Side-chain changes in a nanobody against archaeal ribonuclease P protein component 4

The starting design was a 124-residue nanobody (VHH) modelled against archaeal ribonuclease P protein component 4, with all three CDR loops touching a lysine-rich face of the target. All structures and binding effects described here are computational predictions, not measurements.

Target sequence: MKDYQRIGLERIKILMQMCRKYPDKAKRYTYLAKKLSMKTGLPIPREYKRWICKNCGEYLIPGKNCTVRLKNKLRIVTCKACGKIKRFNYANK

Starting nanobody: QVQLVESGGGLVQAGGSLRLSCAASRYLRYAYAWAWFRRAPGKEREFVAAIRWSGGSTYYADSVKGRFTISRDHAKNTVSLQMNSLRPEDTAVYYCAITLGGDSLRSAEKYDYWGQGTRVTVSA

Predicted complex (target, then binder):
């Protein structure tokens, strides 16, 4: 991994972590992370990417802009802004 | 760096058709929408059409609705604009653009990547 990619990945992680700390700015941080990912050629890590609504682009924060249900080992996440439903196995986070 | 390359422009008589194409130099894994804008001589850049990369929903300026069709090809990483029933007022440089953001699709300032443009001239 080249130095600019390593630095870029750390910055992407910081931006994604700040989405929880500053929910009102999460859309901006998510946008910046996407741009940085495109510049470096590195994907946003899956642990953060799964929380980005593909339809409206919102970073999903349970209790604020999405609802989460647990059913049969599935995590069912519903975006409140657009209604998009995402299902994934919560055992694999 | 991402480069957008438009093609398919040219000279055509009124009532004719052209198909514009736009290719990205690499896959844009977070593209929200692709759009076409145009700029006529002496005028500001105006929205023509947009397509959501994920859902395929399409949006058109009133002036082209029913005559133009935007489409996408995920496998080729391209977007096309089929322009039918062309009029002299469609004469412009046509630009392809891509946004990573999901706000306004009709506002040029919301687009992150732009092509160089392809000229379309419609003669009377």
């Amino acid at each position: 991994m080249k130095d600019y990619q390593r630095i870029g990945l750390e910055r992407i992680k910081i931006l994604m972590q700040m989405c929880r700390k500053y929910p009102d700015k999460a859309k901006r941080y998510t946008y910046l992370a996407k741009k940085l990912s495109m510049k470096t050629g590195l994907p946003i890590p899956r642990e953060y990417k799964r929380w980005i609504c593909k339809n409206c682009g919102e970073y999903l924060i349970p209790g604020k802009n999405c609802t989460v249900r647990l059913k049969n080992k599935l995590r069912i996440v519903t975006c409140k802004a657009c209604g998009k439903i995402k299902r994934f196995n919560y055992a694999n986070k | 760096q991402v480069q957008l390359v438009e093609s398919g422009g040219g000279l055509v008589q009124a009532g004719g058709s052209l198909r514009l194409s736009c290719a990205a130099s690499r896959y844009l894994r977070y593209a929200y929408a692709w759009a076409w804008f145009r700029r006529a001589p002496g005028k500001e850049r105006e929205f023509v059409a947009a397509i959501r990369w994920s859902g395929g929903s399409t949006y058109y300026a009133d002036s082209v609705k029913g005559r133009f069709t935007i489409s996408r090809d995920h496998a080729k990483n391209t977007v096309s604009l089929q322009m039918n029933s062309l009029r002299p007022e469609d004469t412009a440089v046509y630009y392809c653009a891509i946004t990573l953001g999901g706000d306004s699709l009709r506002s040029a300032e919301k687009y992150d990547y732009w092509g160089q443009g392809t000229r379309v001239t419609v003669s009377a």

Numbering runs sequentially along each chain rather than following an antibody scheme. In CDR1, Tyr30 lay against the target's Lys34, Ser37, Met38 and Ile44 and hydrogen-bonded to the Ile44 backbone. Nearby, Leu28 rested on target Met38, Arg26 hydrogen-bonded to that residue's backbone, and Arg29 leaned on target Pro43. Arg52 of CDR2 hydrogen-bonded to the backbone of target Asn55. In CDR3, Leu100 sat against the target's Tyr31, Lys34 and Lys35, Asp103 formed a salt bridge with target Lys27, and Asp112 engaged target Tyr31 and Lys35.

1. Tyr30Met was strongly disfavored by the calculation relative to the starting design. The mutant could not be placed reliably on the target, so its contacts are unknown. Methionine is hydrophobic but flexible, and it probably could not replace a broad, rigid side chain that touched four target residues and also made a hydrogen bond.

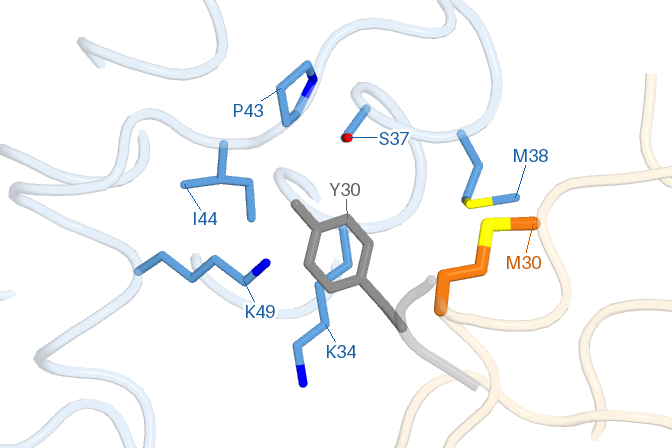
Tyr30Met laid onto the earlier design's pose, with the old side chain in gray, the new one in orange, and target residues including Lys34, Ser37, Met38 and Ile44 in blue. Only one of the repeated predictions is pictured each time, with dashes for its possible hydrogen bonds; the text goes by what most predictions agree on, which may be fewer bonds.

2. Leu28Ile outperformed the starting design in silico and became the best design so far. Both side chains rested on target Met38, while binder Tyr30 traded its contact with Met38 for one with target Lys49. Isoleucine branches closer to the backbone, which may have settled CDR1 differently while preserving the hydrophobic contact.

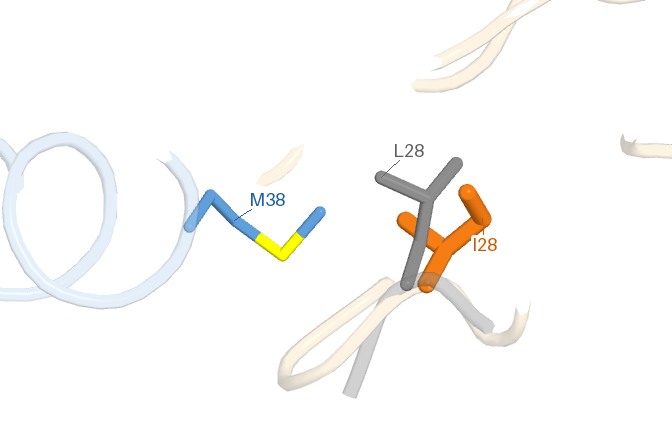
Leu28Ile beside target Met38.

3. Arg26Thr, made on the Ile28 design, left predicted affinity about the same and was not kept. By now the arginine only grazed target Met38 and Gly41, and threonine made no lasting contact. Binder Tyr30 also lost its contact with target Lys49. Neither loss seemed to matter much.

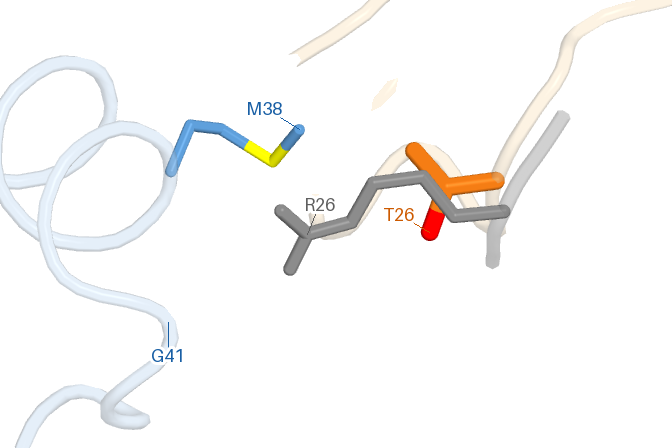
Arg26Thr with target Met38 and Gly41.

4. With Asp112Asn, predicted affinity decreased sharply. Aspartate had lain against target Tyr31, hydrogen-bonded to it and formed a salt bridge with target Lys35, whereas the mutant had no dependable binding mode. Asparagine is nearly the same size and can still hydrogen-bond, so the negative charge was probably what counted.

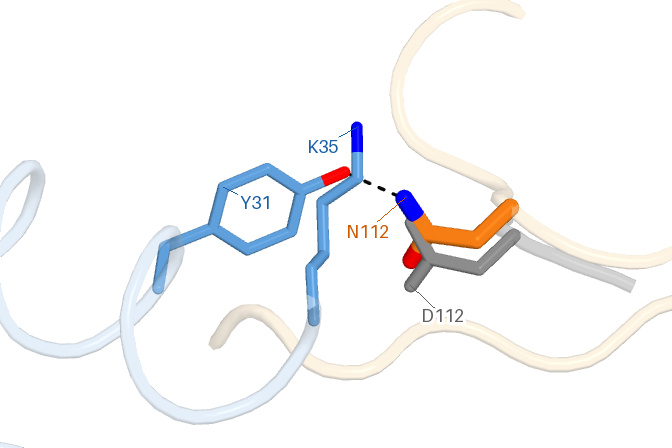
Asp112Asn with target Tyr31 and Lys35.

5. Tyr30Trp/Gly101Phe underperformed the best design so far in silico. Tryptophan reached target Met38 and Ile52 and hydrogen-bonded to Ser37, but lacked tyrosine's bond to the Ile44 backbone. Phe101 pressed against target Lys27 and Tyr31, where glycine had only brushed Tyr31. Meanwhile binder Arg29 left target Pro43 and came close to target Lys49, another positive charge. That repulsion may have contributed, though the cost cannot be assigned to either change alone.

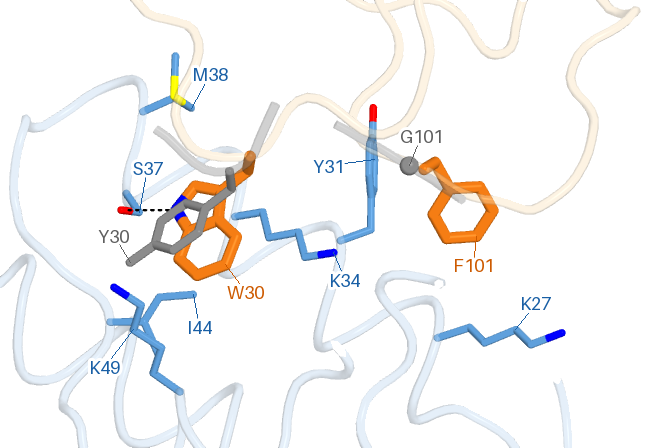
Tyr30Trp/Gly101Phe among target residues including Lys27, Tyr31, Ser37, Ile44 and Lys49.

6. Asp103Glu was neither favored nor disfavored by the calculation, and aspartate stayed. The salt bridge with target Lys27 dwindled to a glancing contact with the longer side chain. Since this carried no evident cost, that charge pair probably contributed little.

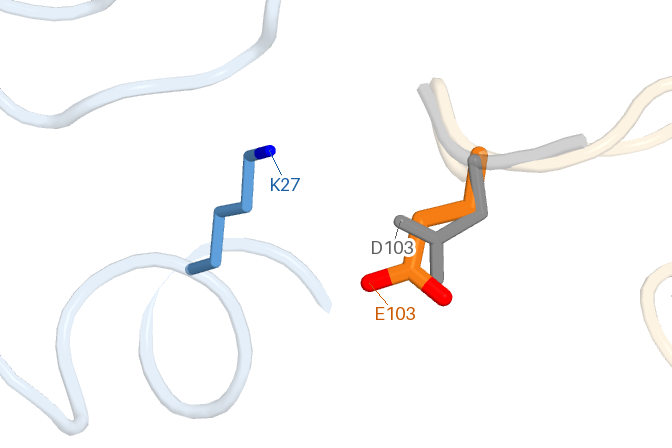
Asp103Glu near target Lys27.

7. Ile28Leu/Tyr30Phe decreased predicted affinity. Leu28 still touched target Met38, and Phe30 lay against target Lys34, Met38 and Ile44, but without the hydroxyl there was no hydrogen bond to the Ile44 backbone. Binder Arg29 again moved from target Pro43 toward Lys49. The missing bond is a plausible cause, but this mutant also undid the earlier favorable change at position 28.

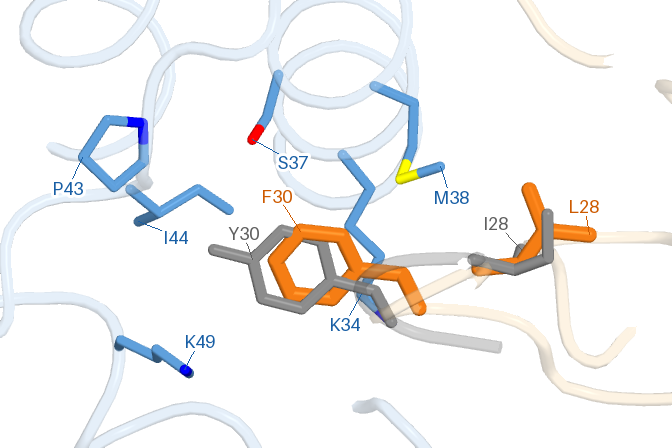
Ile28Leu/Tyr30Phe with target Lys34, Ser37, Met38, Pro43, Ile44 and Lys49.

8. Leu100Phe underperformed by a wide margin in silico. Leucine had fitted against Tyr31, Lys34 and Lys35 on the target's helix, and no trustworthy placement emerged for the mutant. The hydrocarbon stems of lysines make good partners for an aliphatic side chain, and a larger, flat ring may simply not have fitted among them.

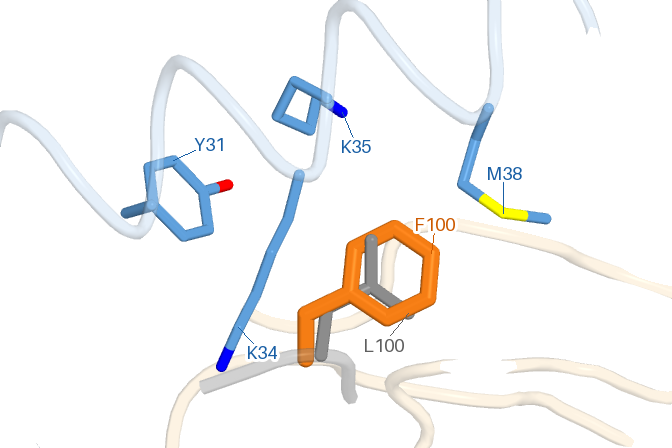
Leu100Phe with target Tyr31, Lys34, Lys35 and Met38.

9. Arg29Tyr/Tyr30Trp came out about level with the best design so far in silico and was not carried forward. Position 29 exchanged target Pro43 for Lys49 and Lys54, and its backbone hydrogen-bonded to Lys54. Trp30 added target Met38 and Ile52 but lacked the bond to Ile44. Tryptophan was thus tolerated in this pairing, perhaps because the new contacts compensated and no arginine remained at 29 to repel target Lys49.

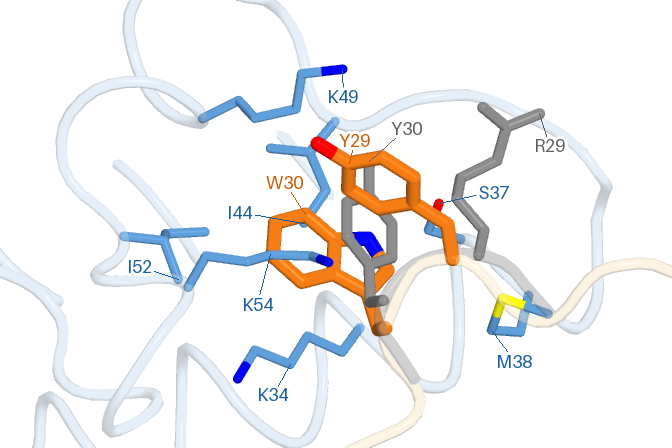
Arg29Tyr/Tyr30Trp among target residues including Met38, Ile44, Lys49, Ile52 and Lys54.

10. Tyr113Met was disfavored by the calculation. This CDR3 position touched target Met38 both before and after, so the contacts do not explain the difference.

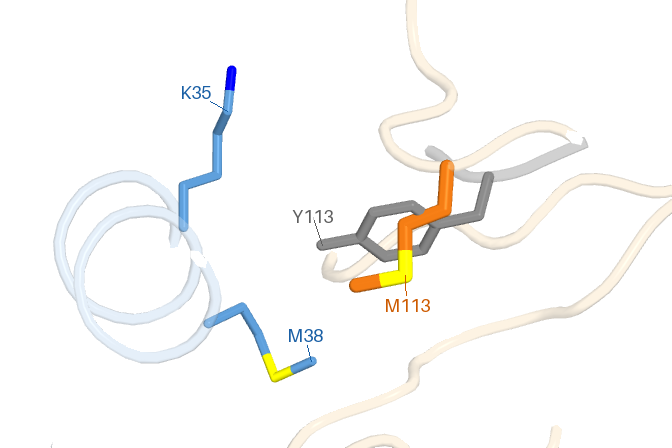
Tyr113Met with target Lys35 and Met38.

11. With Arg29Phe/Tyr32Ile, predicted affinity increased, and both changes joined Ile28 in the best design so far. Phe29 gave up target Pro43 and found no stable partner. Tyr32, also in CDR1, had touched only target Cys56, whereas isoleucine lay along Asn55, Cys56 and Gly57 of that target loop. New hydrogen bonds appeared elsewhere: binder Tyr30 to target Ser37, the binder Gly55 backbone to target Asn55, and the binder Leu100 backbone to target Lys34. The compact isoleucine may have let the nanobody sit closer, and shedding a positive charge may have suited this basic surface, but the two effects were not separated.

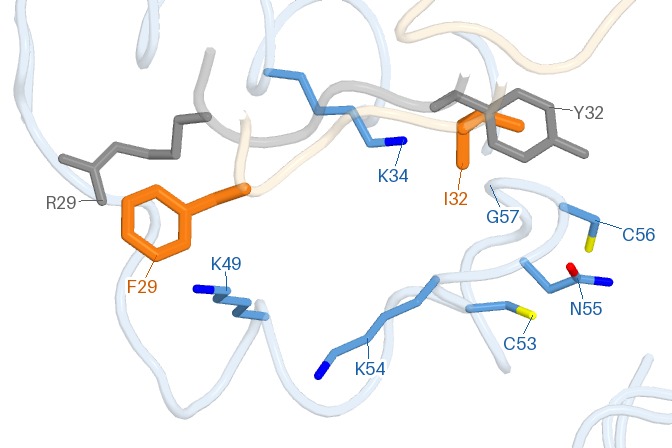
Arg29Phe/Tyr32Ile with target Lys34, Lys49 and the loop from Cys53 to Gly57.

12. Gly101Phe, made alone on this new background, was heavily disfavored by the calculation. Glycine had only skimmed target Lys27, Tyr31 and Cys56, while phenylalanine contacted target Lys27, Thr30, Tyr31, Gly57 and Glu58. The added contacts do not account for the loss. Possibly the ring crowded the interface, or CDR3 needed a backbone shape that glycine adopts more easily.

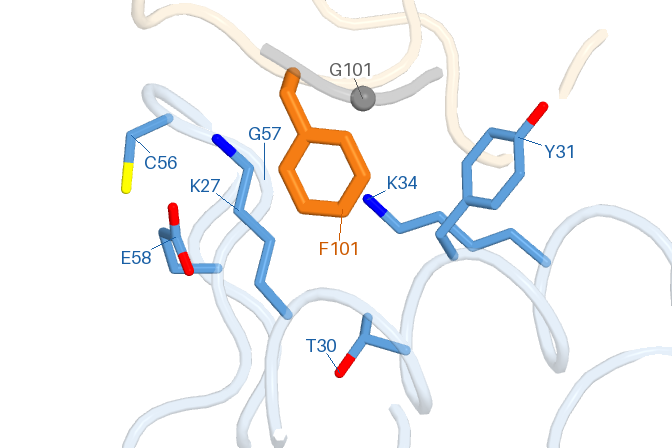
Gly101Phe among target residues including Lys27, Thr30, Tyr31, Gly57 and Glu58.

13. Ser54Glu made no appreciable difference to predicted affinity, so serine remained. At this CDR2 position, glutamate kept the contacts with target Lys54 and Asn55 and added a salt bridge to target Lys84. Surface charge pairs often barely repay the cost of displacing water and restraining long side chains, which may have been the case here.

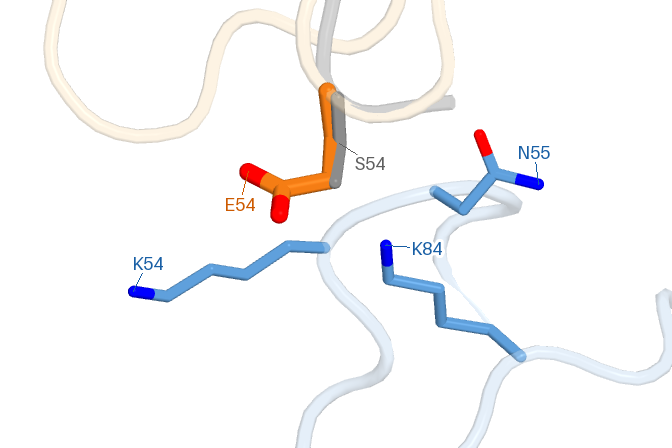
Ser54Glu with target Lys54, Asn55 and Lys84.

14. Tyr30Phe/Ile32Asp brought a large decrease in predicted affinity, and the mutant's position on the target was uncertain. Tyr30 had been hydrogen-bonding to target Ser37 and the Ile44 backbone, which a phenylalanine side chain cannot do. Aspartate put a charge where isoleucine had covered target Asn55 to Gly57. Either change, or both, could have been responsible.

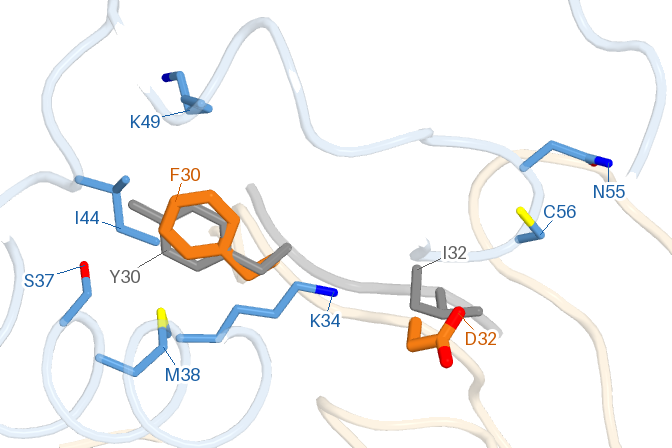
Tyr30Phe/Ile32Asp among target residues including Ser37, Ile44, Asn55 and Cys56.

15. Tyr30Glu underperformed the best design so far in silico. Glutamate stayed against target Lys34 and formed a salt bridge with Lys49, but lost the hydrogen bonds and the contacts with target Ser37, Met38 and Ile44. A complementary charge apparently could not make up for the ring and its hydroxyl.

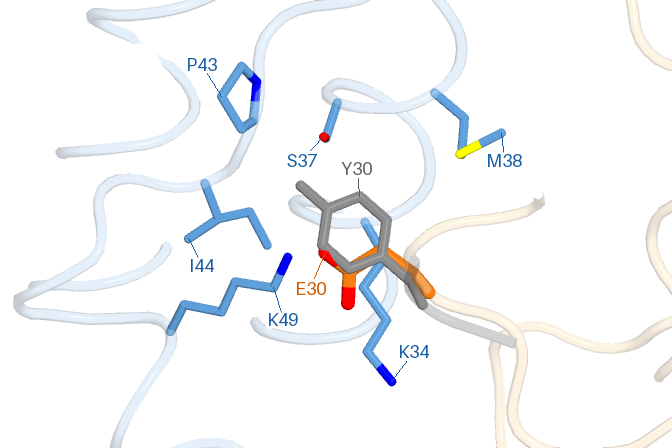
Tyr30Glu with target Lys34, Ser37, Met38, Pro43, Ile44 and Lys49.

16. Ile28Leu/Ile32Tyr, which restored two starting residues, was strongly disfavored by the calculation. Leu28 still met target Met38, but Tyr32 hardly reached target Cys56. Binder Tyr30 lost its hydrogen bond to target Ser37, and binder Ser54 came away from target Lys54. Phe29 was still present, so it could not sustain the gains alone. The two isoleucines evidently mattered, in shares this mutant could not resolve.

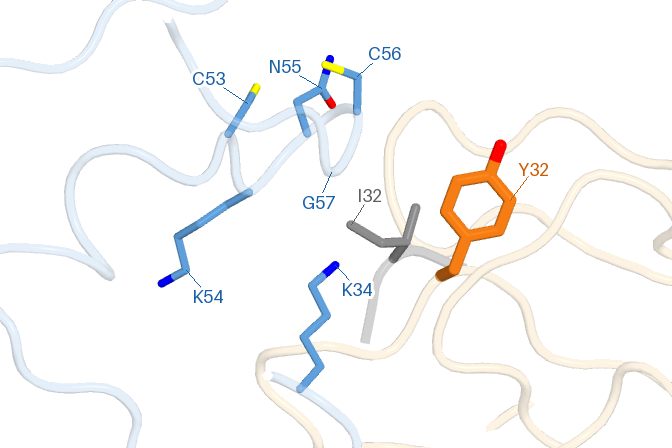
Ile32Tyr with target Lys34 and the loop from Cys53 to Gly57.

The best design overall was mutant 11, which carried Leu28Ile/Arg29Phe/Tyr32Ile relative to the start. It far outperformed the starting design in silico, and its interface was predicted with moderate confidence.

Final nanobody: QVQLVESGGGLVQAGGSLRLSCAASRYIFYAIAWAWFRRAPGKEREFVAAIRWSGGSTYYADSVKGRFTISRDHAKNTVSLQMNSLRPEDTAVYYCAITLGGDSLRSAEKYDYWGQGTRVTVSA

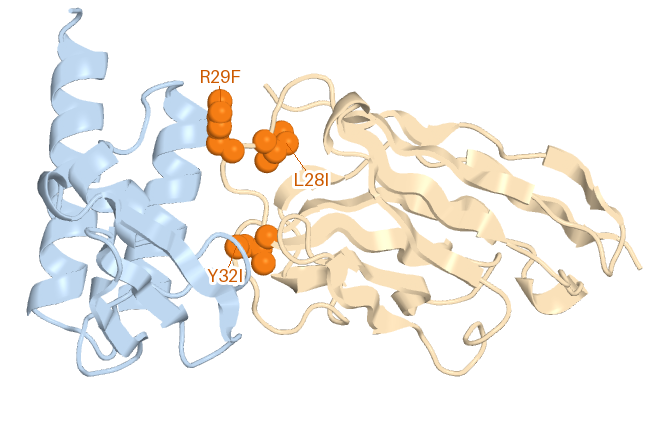
The whole final complex, with the target in pale blue, the nanobody in pale orange and the side chains that differ from the start as orange spheres.

Against this target, the predictions favor a binder anchored by Tyr30, Leu100 and Asp112. Tyr30 supplies a ring and hydrogen bonds to target Ser37 and the Ile44 backbone, Leu100 gives an aliphatic fit against target Tyr31, Lys34 and Lys35, and Asp112 sets a negative charge beside that same Lys35. Around these, the predictions favor isoleucine at binder position 28, on target Met38, and at 32, along the target's Asn55 to Gly57 loop, though Ile32 was only seen together with Phe29. They also favor keeping the binder's Gly101 and Tyr113, while positions 26, 54 and 103 each tolerated the one change tried.

The predictions argue against a non-aromatic residue at binder position 30, phenylalanine at 100 or 101, and removing the charge at 112. Although this face is rich in lysines, neither of the new salt bridges came with an increase in predicted affinity, so side chains that fit the surface appear to serve better than extra charge or bulk.